Designing a nanobody against Leucine rich repeat containing 20

The target is Leucine rich repeat containing 20, from Otophysi.

Target sequence: METDGGGRGERRPENKRHHGRGERLAGQGPSTPRDCYRDLSDCGLVSFPDGVFKMIRSCTDNIHKISLANNQIKALSNKFFVTFTQLREVDLQGNVLSTLPEAVGNMEHLVSINLSKNKLTVFPERLTDVSSLQHISVEGNQITELPMEKLSLMPSLRSLDVRCNPLTADAVSFSHHFTLLT

Starting nanobody, numbered sequentially along the chain: QVQLVESGGGLVQPGGSLRLSCAASGFTSSIAEMAWFRQAPGKEREGVSWLSLGDGSTTYVDSVKDRFTISRHNANNTVYLQMNMLKPEDTAIYYCAASPDLLQLLVGGRKNYWGQGTQVTVSS

Structure prediction before any mutation:
């Protein structure tokens, strides 16, 4: 059942590491990665509970990185990506995901996504709509083909790891500007 | 070292009331959030109510809102769940949980501090 929003008020993103002028000493250093990081790895989760989203919404502005590594998650809902709008990194390795929700394509700040060792049979093409993405891993899935034309048009993509997938012989023959790990 | 012990469960008829207690030992200032979860037969454990130890704010899932009240004794490490107007669908093992981190608490993973659980059964 969905929870009501009895939580705290709206929160702004945690202090950025880019201080303006040279007053870094007076303004305190940038936030540590742990202030912006939530480690939910190895928690025995079979799903990310839907009831959580309303309760956490006012507290999400400073969450830039979430690890859900090594759980047993079968699917994430659109609500996950709509709620954690400020994510820069998400680690979903070692789950049993077969898809990603469409909302992943609407992420405006996502730089890195790790989907290694899941149950993907089709590359999640909505990732090609994420202009900020630099690093994608789908290592150790069951993917046979890659949308190389779309991937080659991604403006920020720097690396794509597709090792340990049953890719067809022609799957990686397209010209590309990024490091492709095969 | 935080240890949580629930009590107060039992058998009650629909419309009845129970008060659950969670006695904590080793409670330290690093623990910032406490909650009640429940697990019905054949279902995943789900959150029911949450209490922030910092500002005292409380939160409830919709299915128990206005029927359940989470509270804390001022001077000790005991957290309560007053359950009124109980329904058969409230039947479950109820667990107390604690965490230094709100999101870790809300997802209900095994890294939280957990009590042993207390059975609540609502049947006519």
């Amino acid at each position: 059942m969905e929870t009501d929003g009895g939580g705290r008020g709206e929160r702004r993103p945690e202090n950025k590491r880019h201080h303006g002028r040279g007053e870094r000493l007076a303004g305190q250093g940038p936030s540590t990665p742990r202030d912006c990081y939530r480690d939910l790895s190895d928690c025995g989760l079979v799903s990310f509970p839907d009831g959580v989203f309303k309760m956490i919404r006012s507290c999400t502005d400073n969450i830039h990185k979430i690890s859900l590594a090594n759980n047993q998650i079968k699917a994430l809902s659109n609500k996950f990506f709509v709620t954690f709008t400020q994510l820069r990194e998400v680690d979903l390795q070692g789950n049993v995901l077969s898809t990603l929700p469409e909302a992943v394509g609407n992420m405006e700040h996502l730089v890195s996504i790790n989907l290694s060792k899941n149950k993907l049979t089709v590359f999640p093409e909505r990732l090609t709509d994420v202009s900020s993405l630099q690093h994608i891993s789908v290592e150790g899935n069951q993917i046979t083909e890659l949308p190389m034309e779309k991937l080659s048009l991604m403006p920020s993509l720097r690396s794509l790891d597709v090792r340990c997938n049953p890719l067809t012989a022609d799957a990686v023959s397209f010209s590309h500007h990024f490091t492709l790990l095969t | 070292q935080v240890q949580l012990v629930e009590s107060g469960g039992g058998l009650v008829q629909p419309g009845g009331s129970l008060r659950l207690s969670c006695a904590a030992s080793g409670f330290t200032s690093s623990i910032a959030e406490m909650a009640w979860f429940r697990q019905a037969p054949g279902k995943e454990r789900e959150g029911v109510s949450w209490l922030s130890l910092g500002d005292g704010s409380t939160t409830y899932v919709d299915s128990v809102k206005d029927r359940f009240t989470i509270s804390r004794h001022n001077a000790n490490n005991t957290v309560y769940l007053q359950m009124n107007m109980l329904k058969p669908e409230d039947t479950a093992i109820y667990y107390c949980a604690a965490s230094p981190d709100l999101l870790q608490l809300l997802v209900g993973g095994r890294k939280n501090y957990w009590g042993q659980g207390t059975q609540v059964t609502v049947s006519s």

Every structure and binding outcome here comes from computation, and none from measurement.

The binder's Asp101, in the CDR3 loop, forms a salt bridge with the target's Arg38. What happens on swapping aspartate 101 to phenylalanine?

The variant is a far poorer predicted binder, so the starting design remains the parent sequence, the one on which the next step builds. No reliable pose emerges. The likely cause is that a bulky, neutral ring cannot replace a carboxylate as the partner of a positively charged arginine.

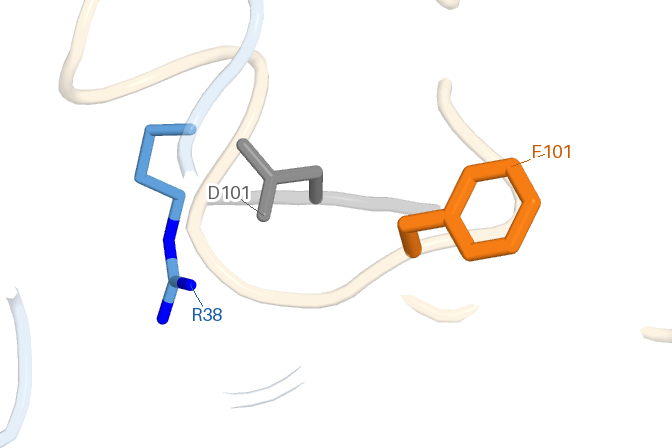
Aspartate 101 to phenylalanine is laid onto the parent's pose beside target Arg38, with the old side chain gray, the new one orange and the target blue. Each close-up shows one of several predicted models, with close polar atoms joined by dashes; the description keeps to bonds found in a majority of the models.

In the binder's CDR2, Trp50 rests against the target's Met55. How does tryptophan 50 to methionine fare?

This swap gives a better predicted binder and enters the parent sequence. The pose shifts, and Met50 only grazes target Met55 and Arg57. Binder Lys111 gains contact with target Asp42, while binder Leu102 leaves target Ile56. Since methionine itself touches so little, the benefit may come from removing a large, rigid ring and letting the binder settle differently.

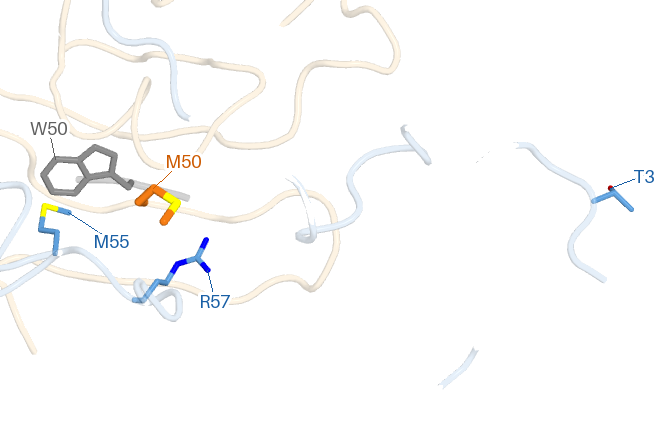
Tryptophan 50 to methionine is shown with target Thr3, Met55 and Arg57.

Leu103, in the binder's CDR3, lies against the target's Arg38, Leu40 and Phe84. What follows from changing leucine 103 to valine?

The result is a much poorer predicted binder, and leucine stays. The complex cannot be placed with confidence. Valine is hydrophobic too, but it is shorter and branches nearer the backbone, so in this parent it may fail to reach the surface that leucine covers.

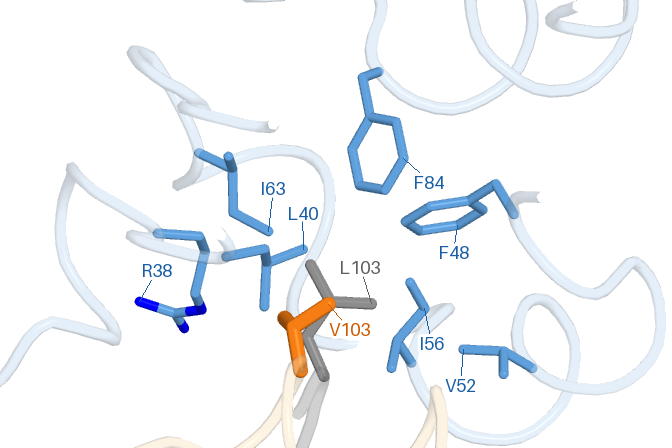
Leucine 103 to valine appears among target residues including Arg38, Leu40 and Phe84.

The binder's Ser57, in CDR2, makes a hydrogen bond to the target's Arg57. Does serine 57 to asparagine make a difference?

Predicted binding is about the same, and the parent sequence is kept. In a shifted pose, Asn57 merely brushes target Arg57. Losing the hydrogen bond costs little, perhaps because water can satisfy these polar groups about as well.

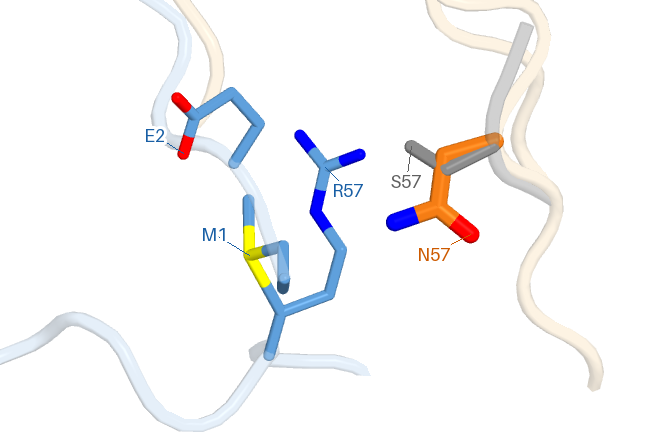
Serine 57 to asparagine is drawn with target Met1, Glu2 and Arg57.

Binder Lys111, in CDR3, donates a hydrogen bond to the backbone of target Ser41 and touches target Asp42 and Cys43. What does lysine 111 to arginine do?

It makes neither a better nor a poorer predicted binder, and lysine is retained. The pose moves, with Arg111 keeping the links to target Ser41 and Cys43 and adding a salt bridge and a backbone hydrogen bond to target Asp39. These additions bring no evident gain, possibly because pairing charged groups also means stripping water from them.

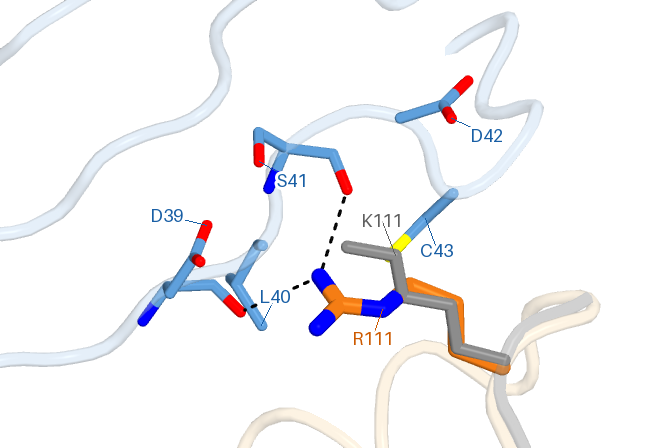
Lysine 111 to arginine is shown along the target stretch from Asp39 to Cys43.

The binder's Leu103 still meets target Arg38, Leu40 and Phe84. What is the effect of leucine 103 to glutamine?

Glutamine makes a far poorer predicted binder and is discarded. There is no trustworthy pose to inspect, but a polar amide probably finds too few hydrogen-bond partners on this largely hydrophobic patch.

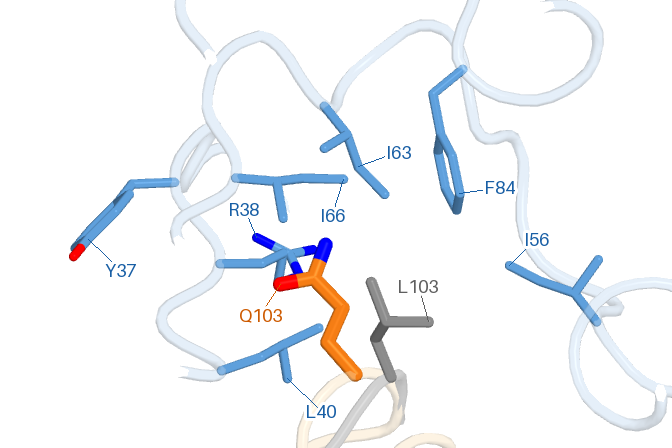
Leucine 103 to glutamine is laid onto the parent's pose near target Arg38, Leu40, Ile56 and Phe84.

Next along CDR3, binder Gln104 makes only faint contact with target Asp39 and Leu40. How does the design respond to glutamine 104 to phenylalanine?

It becomes a much poorer predicted binder, so the parent sequence stands. No dependable pose is found, and glutamine's light contacts do not explain so large a loss. The position may have little room for a ring, or glutamine may help to shape the loop.

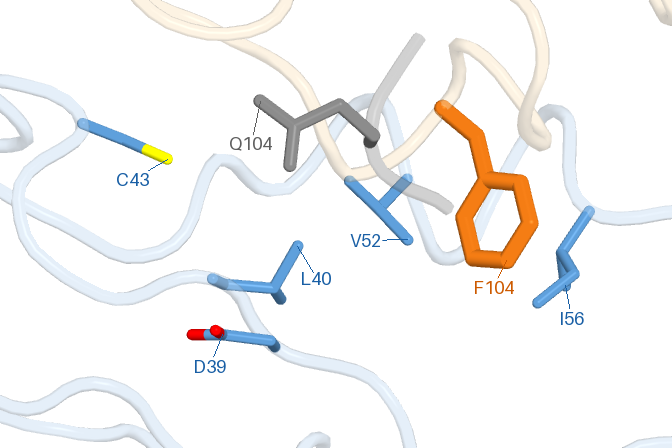
Glutamine 104 to phenylalanine is overlaid on the parent's pose with target Asp39, Leu40, Cys43, Val52 and Ile56.

In CDR3, binder Gly109 skims target Cys43 and Leu45. Binder Arg110 lies against target Asp42 and Cys43, with a salt bridge to Asp42, a hydrogen bond to its backbone, and a backbone-to-backbone hydrogen bond with Cys43. What comes of glycine 109 to serine together with arginine 110 to asparagine?

The pair yields a better predicted binder, and both swaps are carried forward. Ser109 now sits against target Cys43, as does Asn110, which preserves the backbone hydrogen bond. Arginine's links to target Asp42 vanish, along with binder Lys111's contact there. A close fit around Cys43 may matter more than the salt bridge, although this step cannot tell which swap is responsible.

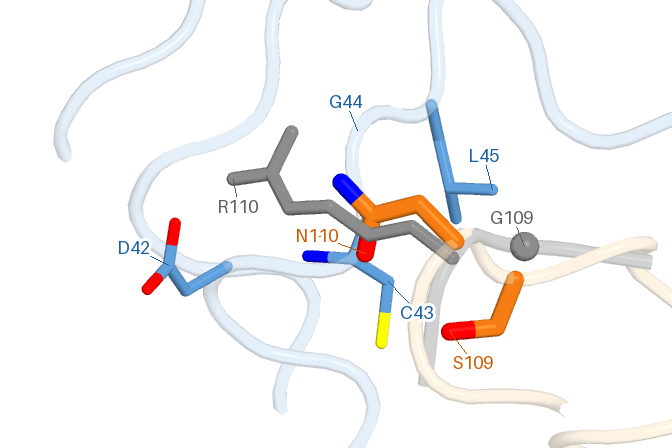
Glycine 109 to serine and arginine 110 to asparagine are shown with target Asp42, Cys43, Gly44 and Leu45.

In this parent sequence, binder Leu103 contacts target Arg38 and Leu40. How does leucine 103 to valine turn out here?

The variant is a poorer predicted binder and is dropped. Val103 reaches the same target residues from a shifted pose, so the contacts alone do not explain the loss. The shorter side chain may fit them less snugly in this setting.

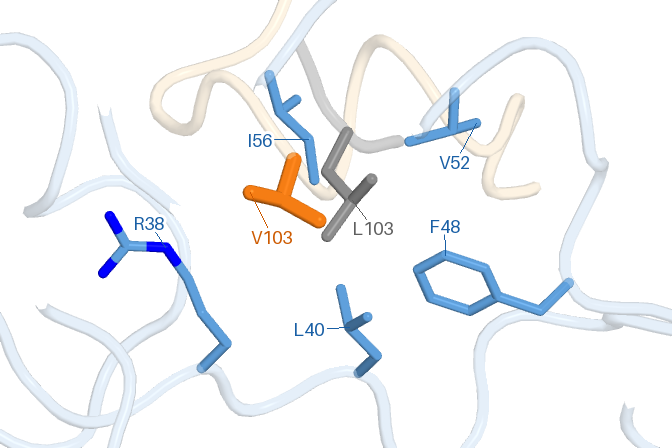
Leucine 103 to valine is drawn with target Arg38, Leu40, Phe48, Val52 and Ile56.

The binder's Leu106, in CDR3, nestles against Val52, Met55 and Ile56 on a helical part of the target. What happens with leucine 106 to alanine?

Alanine gives an about equally good predicted binder, and the parent keeps leucine. Ala106 hardly reaches those residues, and binder Val107 loses target Pro49. However, binder Glu44 gains a hydrogen bond to target Ser47, and binder Met50 and Leu102 meet target Met55 and Ile56, respectively. These gains plausibly offset the lost packing.

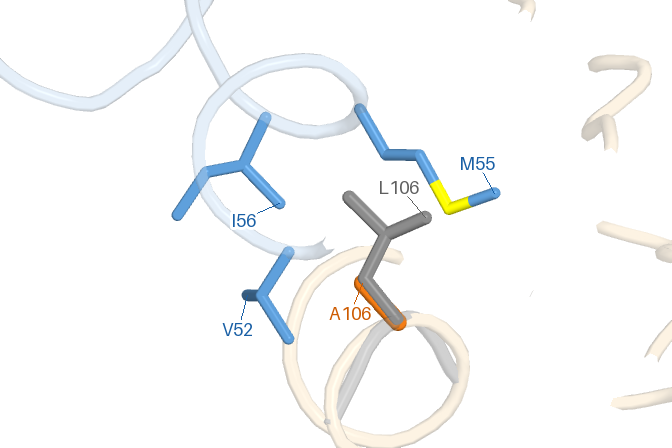
Leucine 106 to alanine is shown by target Val52, Met55 and Ile56, with the old binder laid onto the new pose.

With binder Leu106 against the same target residues, Val52, Met55 and Ile56, what does leucine 106 to phenylalanine bring?

A poorer predicted binder results, and the swap is set aside. Phe106 touches the same residues, but the pose shifts. Binder Leu103 gains target Phe48, binder Gln104 gains target Cys43 and a hydrogen bond to the backbone of target Asp39, and binder Thr59 loses target Met55. The ring may push the binder into a less suitable position despite the added contacts.

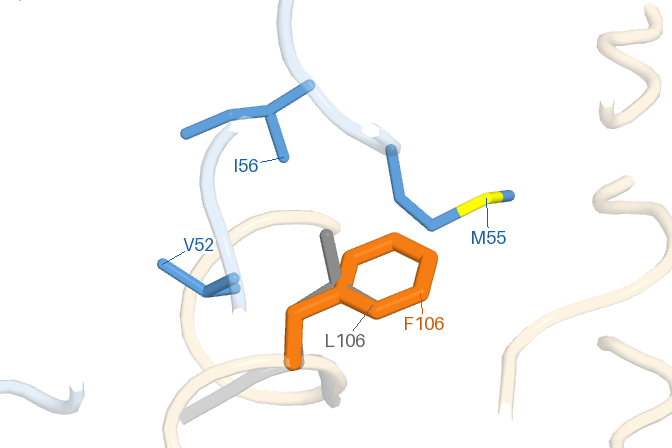
Leucine 106 to phenylalanine appears beside target Val52, Met55 and Ile56.

Back in CDR2, binder Met50 now leans on target Arg57. How does methionine 50 to serine compare?

Serine makes a better predicted binder and joins the parent sequence. Ser50 has only glancing contact with target Met55 and Arg57, so new contacts do not account for the gain. The trend from tryptophan through methionine to serine suggests that less bulk suits this position.

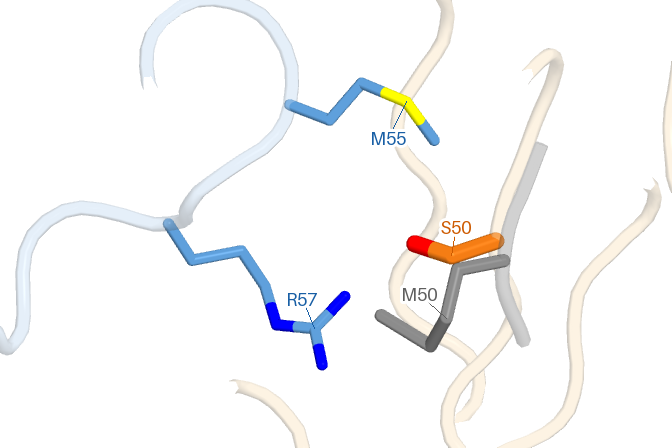
Methionine 50 to serine is drawn with target Met55 and Arg57.

Binder Leu103 now sits against target Arg38, Leu40 and Phe84. What is the outcome of leucine 103 to tyrosine?

This step produces a poorer predicted binder and is not kept. Tyr103 contacts target Arg38, Ile56, Ile63 and Phe84, and binder Gln104 settles against target Leu40. The salt bridge between binder Asp101 and target Arg38 is lost, however. Accommodating the large ring probably disturbs that pairing, which would agree with the cost of replacing Asp101.

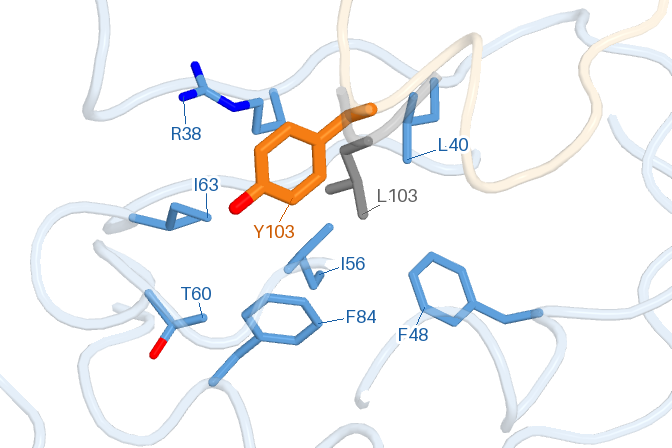
Leucine 103 to tyrosine is shown among target residues including Arg38, Ile56, Ile63 and Phe84.

The parent sequence is unchanged, with Leu103 on target Arg38, Leu40 and Phe84. What does leucine 103 to valine do in this background?

Here it gives a better predicted binder, and valine is adopted. The pose shifts so that Val103 meets target Arg38, Ile56 and Cys59, while target Leu40 gains contact with binder Gln104 and loses it with binder Val107. This parent differs from the one in the previous valine step only by serine in place of methionine at binder position 50. The smaller residue may allow a pose in which valine fits against the helix.

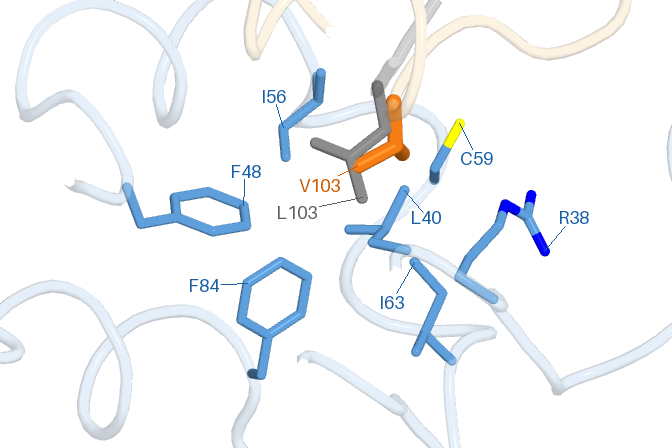
Leucine 103 to valine appears with target residues including Arg38, Leu40, Ile56 and Cys59.

Binder Gln104 now rests on target Leu40. What follows from glutamine 104 to arginine?

The variant is a far poorer predicted binder, and glutamine remains. Arg104 still touches target Leu40, but the pose moves and binder Lys111 loses target Cys43. Since phenylalanine also fares badly here, extra bulk is a plausible cause, and a charge beside a hydrophobic residue may add to the cost.

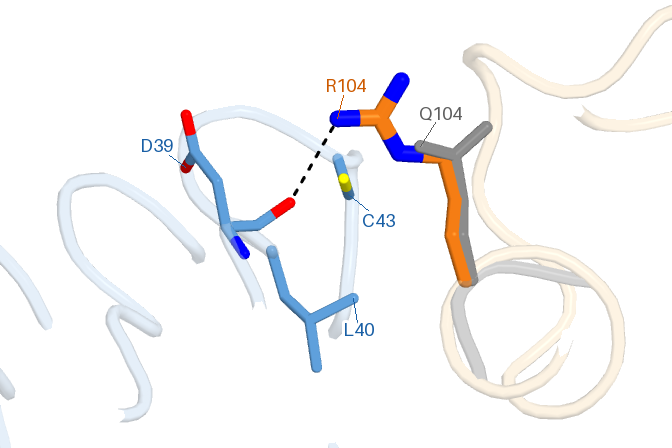
Glutamine 104 to arginine is drawn with target Asp39, Leu40 and Cys43.

With Ser50 and Val103 in the binder, its Leu106 still lies on target Val52, Met55 and Ile56. How does leucine 106 to phenylalanine fare now?

It is again a poorer predicted binder, so leucine is kept. In a shifted pose, Phe106 holds target Met55 and Ile56 but not Val52, and binder Val103 loses target Cys59. The ring seems too large to sit well on this helical surface.

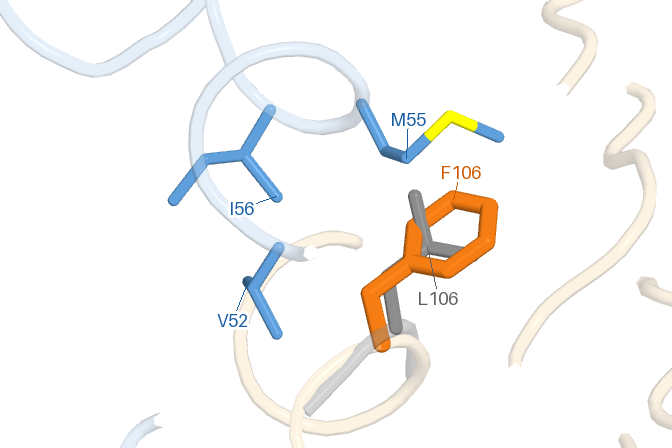
Leucine 106 to phenylalanine is shown by target Val52, Met55 and Ile56, with the old binder laid onto the new pose.

The best design overall carries tryptophan 50 to serine, leucine 103 to valine, glycine 109 to serine and arginine 110 to asparagine. It is a far better predicted binder than the start, and its interface is modelled with confidence.

Final sequence: QVQLVESGGGLVQPGGSLRLSCAASGFTSSIAEMAWFRQAPGKEREGVSSLSLGDGSTTYVDSVKDRFTISRHNANNTVYLQMNMLKPEDTAIYYCAASPDLVQLLVGSNKNYWGQGTQVTVSS

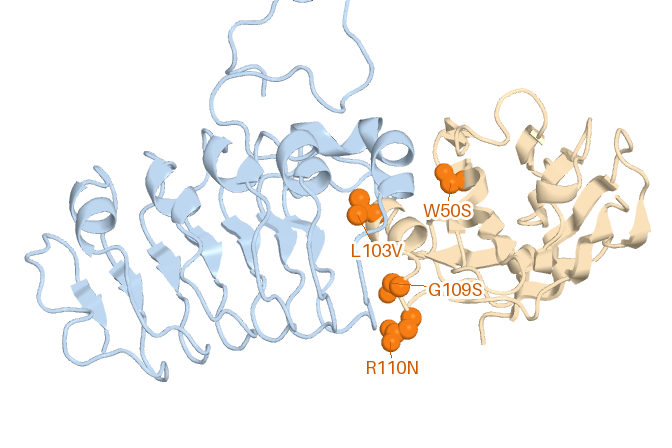
The whole final complex shows the target in pale blue and the binder in pale orange, with side chains that differ from the start as orange spheres.

The predictions favor a binder whose CDR3 covers the target's hydrophobic surface with aliphatic side chains. Binder Leu102, Val103 and Leu106 share the helical patch of target Val52, Met55, Ile56 and Cys59, while binder Val107 meets target Leu45, Phe48 and Pro49. Alanine is tolerated at binder position 106, and valine is preferred to leucine at 103 only once the small Ser50 is present.

Around that core, the predictions favor an acidic residue at binder position 101 for target Arg38, and glutamine at 104 against target Leu40. Binder Ser109 and Asn110, tested only together, fit against target Cys43, and binder Lys111, for which arginine can stand in, bonds to the backbone of target Ser41. Outside CDR3, binder Thr59 touches target Met55 and binder Asp62 pairs with target Lys54, though no swap tests either.

On the binder, the predictions disfavor aromatic rings at 101, 103, 104 and 106, glutamine at 103, arginine at 104 and bulk at 50.